# Designing an antibody Fv against a LAGLIDADG homing endonuclease

Target, a homing endonuclease LAGLIDADG domain-containing protein from Candidatus Magasanikbacteria: MVSCETKKSNLELSDEFVAGVISVCGTFFHTSTARTEQFGFQIKLPSENEVLLSKIRDAIGLKNRIHLVSSAKTRYVILTVRSRSDLKSKIIPFIDDRICGHKLKSYLNWKRLLIKSSAQHTI

Starting Fv: VH: EVHLLESGGNLVQPGGSLRLSCAASGFTFSGSTMSWVRQAPGKGLEWVSGVSMFGGRTDYADAVKGRFTITRDNSKNTLYLQMNSLRAEDTAIYYCAKRNILSPDDTLNSWGQGTLVTVSS VL: DIQMTQSPSSLSASVGDRVTITCQASQDLIYYLAWYQQKPGKAPELRIYDTSSLATGVPSRFSGSGSGTDFTFTISSLQPEDIATYYCQQYIRSRATFGPGTKVDIK

The site spans helical residues from Lys88 to Asp96 and Leu104 to Ile115, with the Asp97 to Cys100 loop between them. Numbering is sequential along each chain, and residues without a heavy-chain or light-chain label belong to the target. All structures and binding outcomes are computed, not measured.

## The helical face

Is heavy-chain Phe54Tyr + Leu102Tyr predicted to outperform the starting design? The phenylalanine has no steady contact, while the leucine rests against Lys88, Ile92 and Ile115.

Result: No, it underperforms badly. The pose shifts, heavy-chain Tyr54 meets Lys88, heavy-chain Tyr102 keeps only Ile115, and a salt bridge to Lys111 breaks. A ring may fit poorly in the leucine's place.

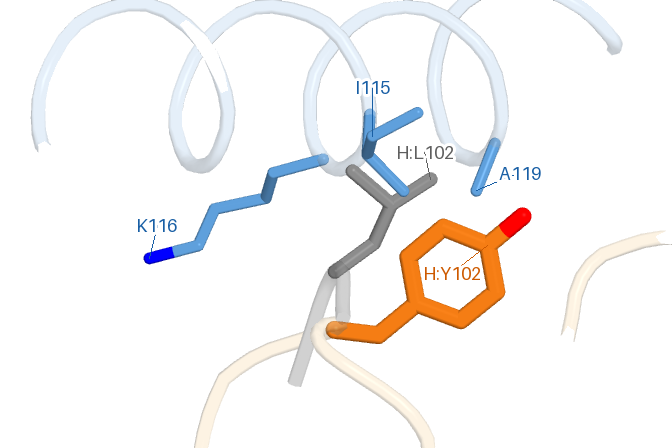
Heavy-chain Leu102Tyr near Ile115, old binder overlaid on the new pose, with the old side chain gray, the new orange and target residues blue. Dashes in these pictures mark polar contacts in a single prediction; the text follows the consensus of the predictions, so the two can differ.

In what direction, if any, would light-chain Ile30Tyr + Tyr31Gly move predicted binding? The old residues touch Asn109 and Arg112, respectively.

Result: Upward, making this the running best. Light-chain Tyr30 lies against Lys105 and Leu108, and its backbone hydrogen-bonds to Arg112, which the glycine only grazes. The relocated ring probably covers more greasy surface.

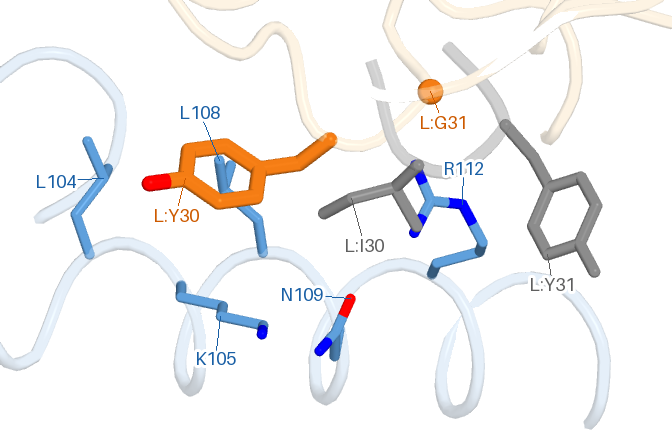
Light-chain Ile30Tyr + Tyr31Gly by Lys105, Leu108 and Arg112.

Suppose heavy-chain Ile101Lys + Asp106Thr and light-chain Ser94Asn go in. Is that a predicted upgrade? The isoleucine touches Ile92 and Asp96, the aspartate pairs with Lys111, and the serine hydrogen-bonds to Asp97.

Result: No, a large downgrade. The lysine bridges to Asp96 and Asp97 but leaves Ile92. The Lys111 pairing goes, and the asparagine holds Asp97 only through its own backbone. The new salt bridges apparently cannot repay these losses.

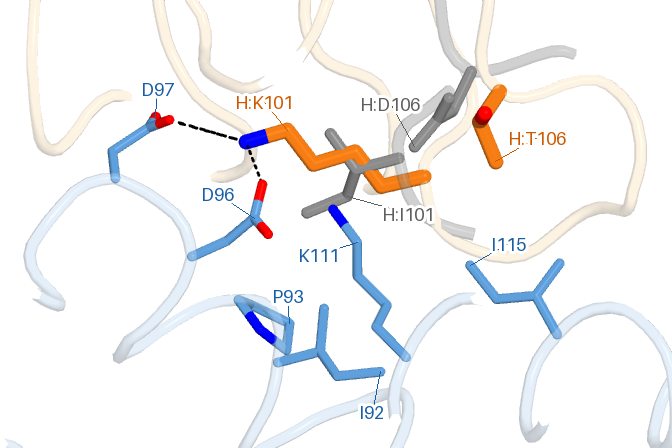
Heavy-chain Ile101Lys + Asp106Thr among Ile92, Asp96, Asp97 and Lys111.

Would one expect heavy-chain Ile101Leu with light-chain Tyr32His to bind less well than the running best? The isoleucine touches Ile92 and Asp96. The tyrosine contacts Leu108, Lys111 and Arg112 and hydrogen-bonds to Leu108's backbone.

Result: No, comparable binding is expected, and the running best stays. Leucine preserves both contacts, while histidine only packs against Leu108, suggesting the tyrosine's other contacts are dispensable here.

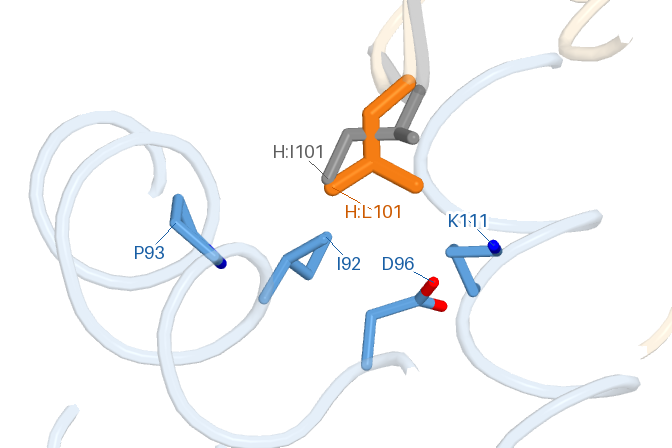
Heavy-chain Ile101Leu beside Ile92 and Asp96.

## Where helix meets loop

Is heavy-chain Ser32Asn with light-chain Ser94Met predicted to outperform the running best? The first serine has no steady contact, and the second hydrogen-bonds to Asp97 through side chain and backbone.

Result: Yes, and it becomes the running best. Methionine keeps the backbone bond and leans on Asp97, which gains a salt bridge from heavy-chain Arg57. The asparagine makes no steady contact, so the gain plausibly arises around Asp97.

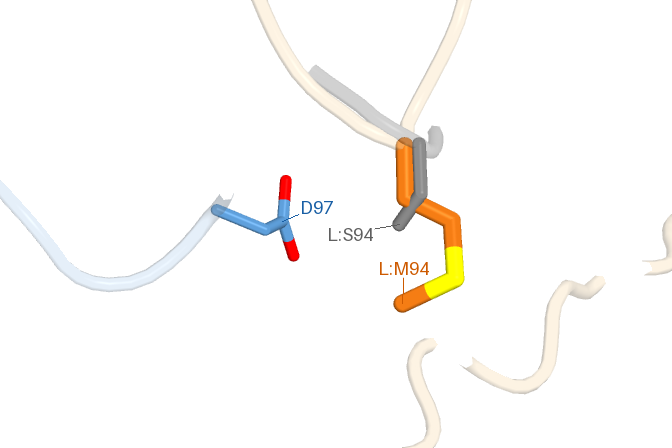
Light-chain Ser94Met beside Asp97.

Which way, if any, would heavy-chain Ile101Lys + Leu102Met move predicted binding? The isoleucine now touches Asp96, and the leucine spans Lys88, Ile92 and Ile115.

Result: Downward. The lysine again bridges to Asp96 and Asp97 but sits near Lys111, and methionine misses Ile115. Charge repulsion and thinner packing may both contribute.

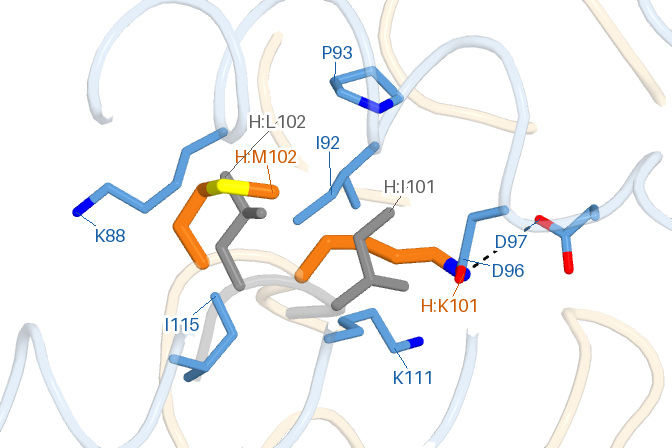
Heavy-chain Ile101Lys + Leu102Met among Ile92, Asp96, Lys111 and Ile115.

Suppose heavy-chain Leu102Lys and light-chain Ile92Val go in. Is that a predicted upgrade? The leucine spans Lys88, Ile92 and Ile115, and the binder's isoleucine meets Leu104.

Result: No, a steep downgrade. Both replacements only skim the target, and the heavy-chain Arg57 bridge to Asp97 disappears. A charge probably suits the greasy patch beside Lys88 poorly, and valine may be too short.

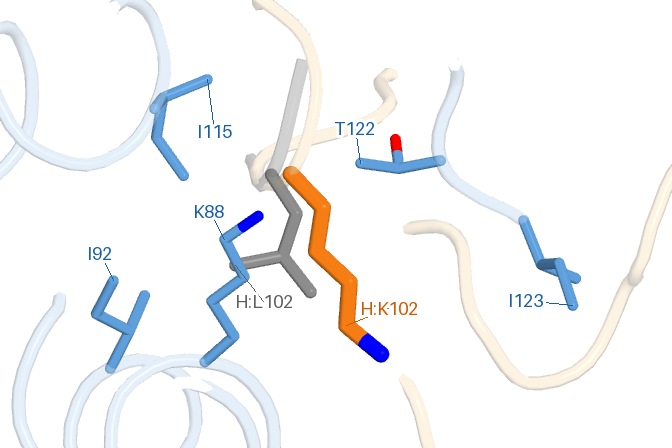
Heavy-chain Leu102Lys near Lys88, Ile92 and Ile115.

Would one expect weaker binding from heavy-chain Gly56Ala + Ile101Leu with light-chain Tyr32Phe? The glycine grazes Arg98, the isoleucine touches Asp96, and the tyrosine contacts Leu108 and Arg112, hydrogen-bonding to Leu108's backbone.

Result: Yes, much weaker binding is expected. Phenylalanine packs against Leu108, Lys111 and Arg112 without the hydrogen bond, and heavy-chain Leu102 loses Ile115. Histidine also lacked that bond in a design that held level, so the contacts leave this drop unclear.

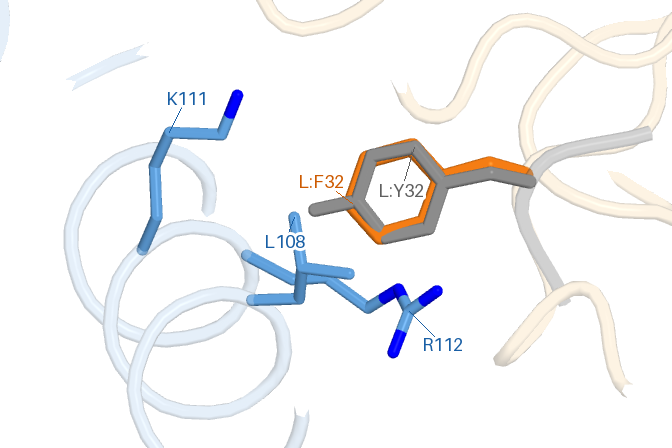
Light-chain Tyr32Phe beside Leu108, Lys111 and Arg112.

Is light-chain Gly31Lys + Arg93Leu predicted to outperform the running best? The glycine grazes Arg112, and the arginine hydrogen-bonds to the backbone of Asp97 and Ile99.

Result: No, it falls far short. Both replacements make only glancing contact, and heavy-chain Arg57 loses its Asp97 bridge. Leucine's side chain cannot donate hydrogen bonds, which likely loosens the hold on the loop.

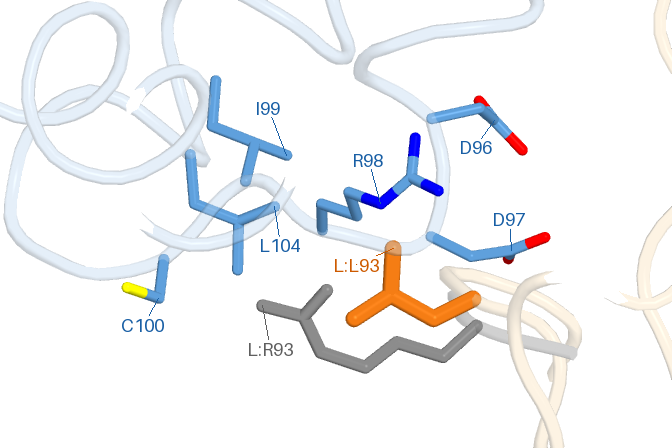
Light-chain Arg93Leu beside Asp97 and Ile99.

In what direction, if any, would heavy-chain Arg57Lys with light-chain Tyr32Gln + Asp50Phe move predicted binding? The arginine bridges to Asp97 but lies against like-charged Arg98. The tyrosine holds Leu108 and Arg112, and the aspartate pairs with Arg112 and Lys116.

Result: Upward, and all three swaps join the running best. Lysine keeps the bridge and adds a hydrogen bond to Asp97's backbone. Glutamine touches Leu108, phenylalanine covers Arg112, and light-chain Tyr30 reaches Leu104 while losing its bond to Arg112. Less repulsion near Arg98 and a ring against arginine may outweigh the lost bonds.

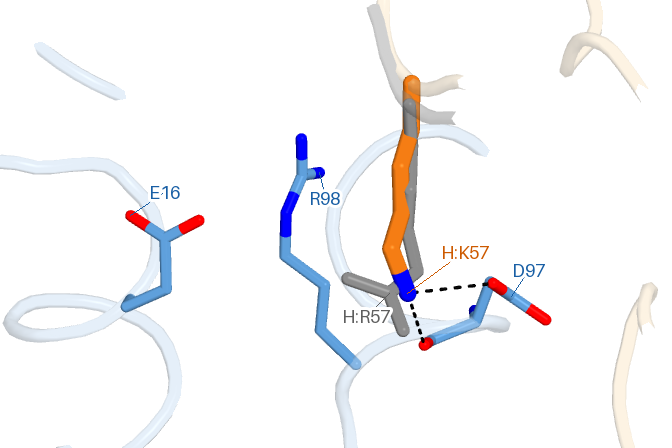
Heavy-chain Arg57Lys beside Asp97 and Arg98.

## The Ile115 and Lys105 flanks

Suppose heavy-chain Gly56Arg + Leu102Ile go in. Is that a predicted upgrade? The glycine's backbone now bonds to Arg98, and the leucine spans Lys88, Ile92 and Ile115.

Result: No, more of a wash, so the running best stays. Isoleucine keeps the same partners, as might be expected of leucine's isomer. Arginine trades the Arg98 bond for a salt bridge to Asp15.

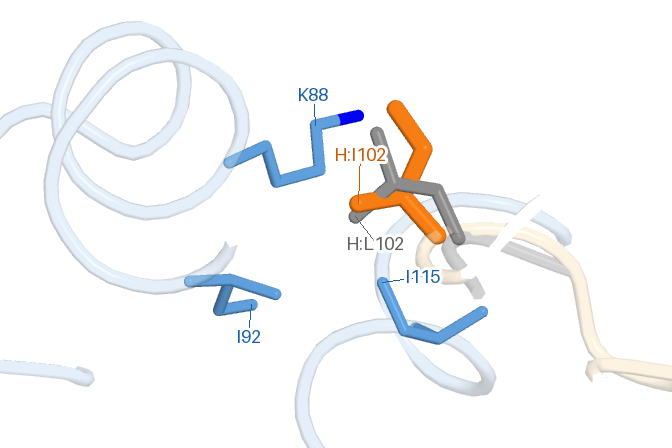
Heavy-chain Leu102Ile against Lys88, Ile92 and Ile115.

Would one expect light-chain Tyr30Asp + Tyr49Phe to bind less well? The first tyrosine covers Leu104, Lys105 and Leu108. The second, in the framework, has no steady contact.

Result: Yes, far weaker binding is expected. Aspartate touches only Lys105, and phenylalanine stays out of steady contact. Light-chain Asp28 gains a bridge to Lys105, but heavy-chain contacts with Pro93 and the loop are lost. Uncovering the two leucines is the likely cost.

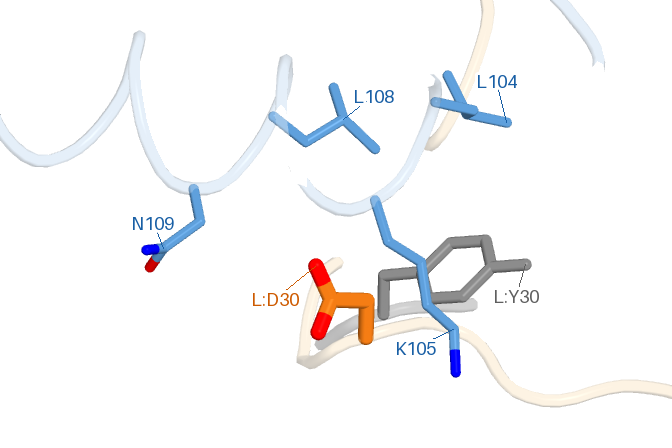
Light-chain Tyr30Asp near Leu104, Lys105 and Leu108.

## Arg112 and the paired aspartates

Is heavy-chain Leu102Trp with light-chain Phe50Gln + Arg93Lys predicted to outperform the running best? The leucine spans Lys88, Ile92 and Ile115, the phenylalanine covers Arg112, and the arginine bonds to the backbone of Asp97 and Ile99.

Result: No, it underperforms by a wide margin. Tryptophan keeps the leucine's partners and glutamine hydrogen-bonds to Arg112, but lysine retains only the Ile99 bond. Heavy-chain bridges to Asp97 and Lys111 vanish, perhaps because the bulky ring displaces its neighbours.

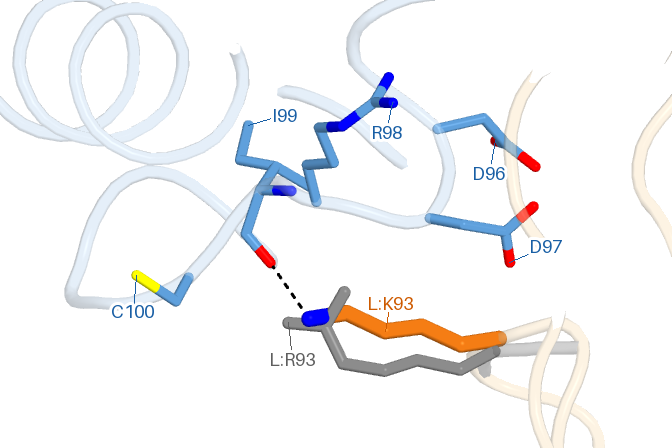
Light-chain Arg93Lys beside Asp97 and Ile99.

Which way, if any, would the light-chain reversions Phe50Asp + Met94Ser move predicted binding? The phenylalanine rests on Arg112, the methionine on Asp97.

Result: Downward. A salt bridge to Arg112 and a side-chain hydrogen bond to Asp97 return, while the heavy chain loses contacts around Pro93 and the loop. Packing seems worth more here than polar pairs, which compete with water.

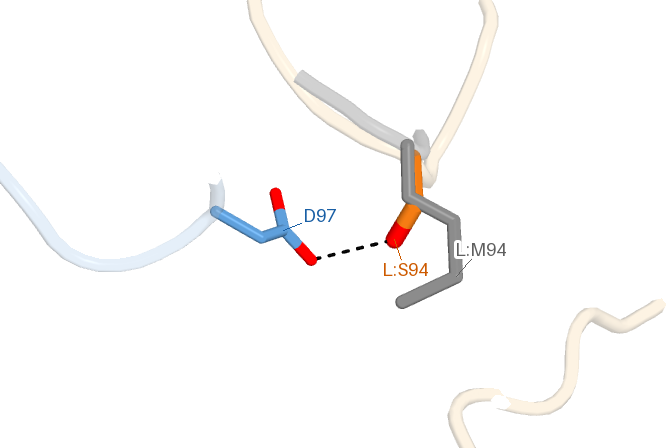
Light-chain Met94Ser beside Asp97.

Suppose heavy-chain Ile101Met and light-chain Phe50Asn go in. Is that a predicted upgrade? The isoleucine touches Ile92 and Asp96, and the phenylalanine covers Arg112.

Result: No, a downgrade. All those partners remain, and asparagine adds a hydrogen bond to Arg112, so the contacts alone do not explain it. Losing the flat ring or gaining a flexible methionine could matter.

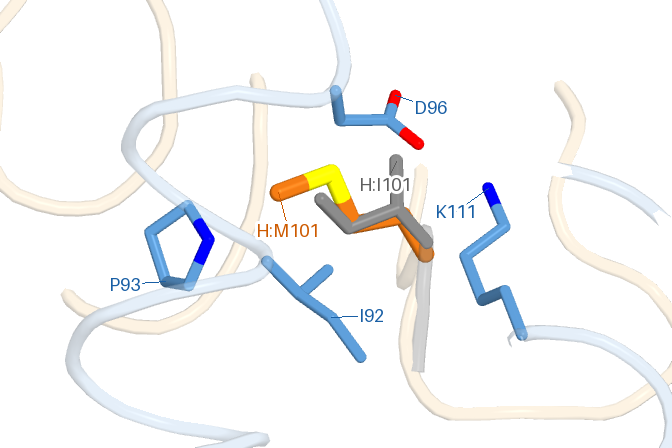
Heavy-chain Ile101Met beside Ile92 and Asp96.

Would one expect weaker binding from heavy-chain Asp106Ser with light-chain Arg93Ala? The aspartate pairs with Lys111, and the arginine grips the backbone of Asp97 and Ile99.

Result: Yes, weaker binding is expected. Serine finds no steady partner, alanine only brushes Asp97, and heavy-chain Lys57 loses some of its hold there. Both replacements are probably too short, and neither is charged.

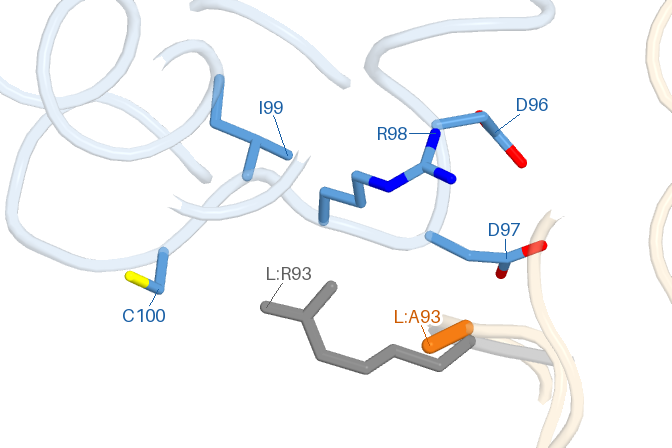
Light-chain Arg93Ala near Asp97 and Ile99.

Is heavy-chain Ile101Ser with light-chain Ile92Leu predicted to outperform the running best? The heavy-chain isoleucine touches Ile92 and Asp96, and the light-chain one meets Leu104.

Result: No, it underperforms. Serine hydrogen-bonds to Asp96 but gives up its packing, leucine only grazes Leu104 and Leu108, and several loop contacts fade. Snug hydrophobic fit appears to count for more than the new bond.

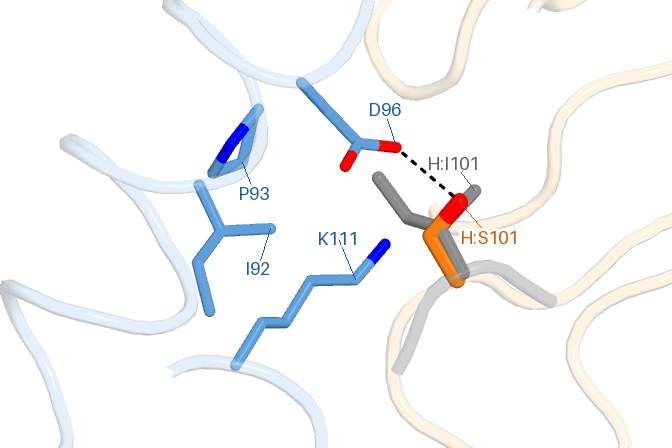
Heavy-chain Ile101Ser near Ile92 and Asp96.

## What this target wants

The best design carries heavy-chain Ser32Asn + Arg57Lys and light-chain Ile30Tyr + Tyr31Gly + Tyr32Gln + Asp50Phe + Ser94Met. It is predicted to bind far better than the start, with a confidently modelled interface.

Final sequence: VH: EVHLLESGGNLVQPGGSLRLSCAASGFTFSGNTMSWVRQAPGKGLEWVSGVSMFGGKTDYADAVKGRFTITRDNSKNTLYLQMNSLRAEDTAIYYCAKRNILSPDDTLNSWGQGTLVTVSS VL: DIQMTQSPSSLSASVGDRVTITCQASQDLYGQLAWYQQKPGKAPELRIYFTSSLATGVPSRFSGSGSGTDFTFTISSLQPEDIATYYCQQYIRMRATFGPGTKVDIK

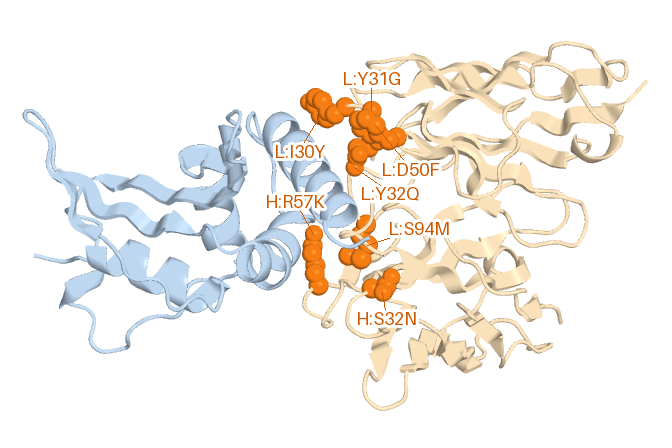
The final complex, with the target pale blue, the binder pale orange and changed side chains as orange spheres.

Every design combines swaps, so single-position preferences are inferences. On the helices, the predictions favor branched hydrophobic side chains at heavy-chain 101 and 102 against Ile92 and Ile115, and isoleucine at light-chain 92 against Leu104. They also favor rings at light-chain 30 over Leu104 and Leu108 and at light-chain 50 over Arg112, with heavy-chain Asp106 pairing with Lys111. At the loop, they favor light-chain Arg93 bonding to the backbone, and heavy-chain Lys57 and light-chain Met94 holding Asp97.

The predictions argue against large rings or lysine at heavy-chain 102, lysine or serine at heavy-chain 101, and replacing light-chain Arg93 or heavy-chain Asp106. Even on this highly charged surface, they discourage giving up good packing for another salt bridge or hydrogen bond.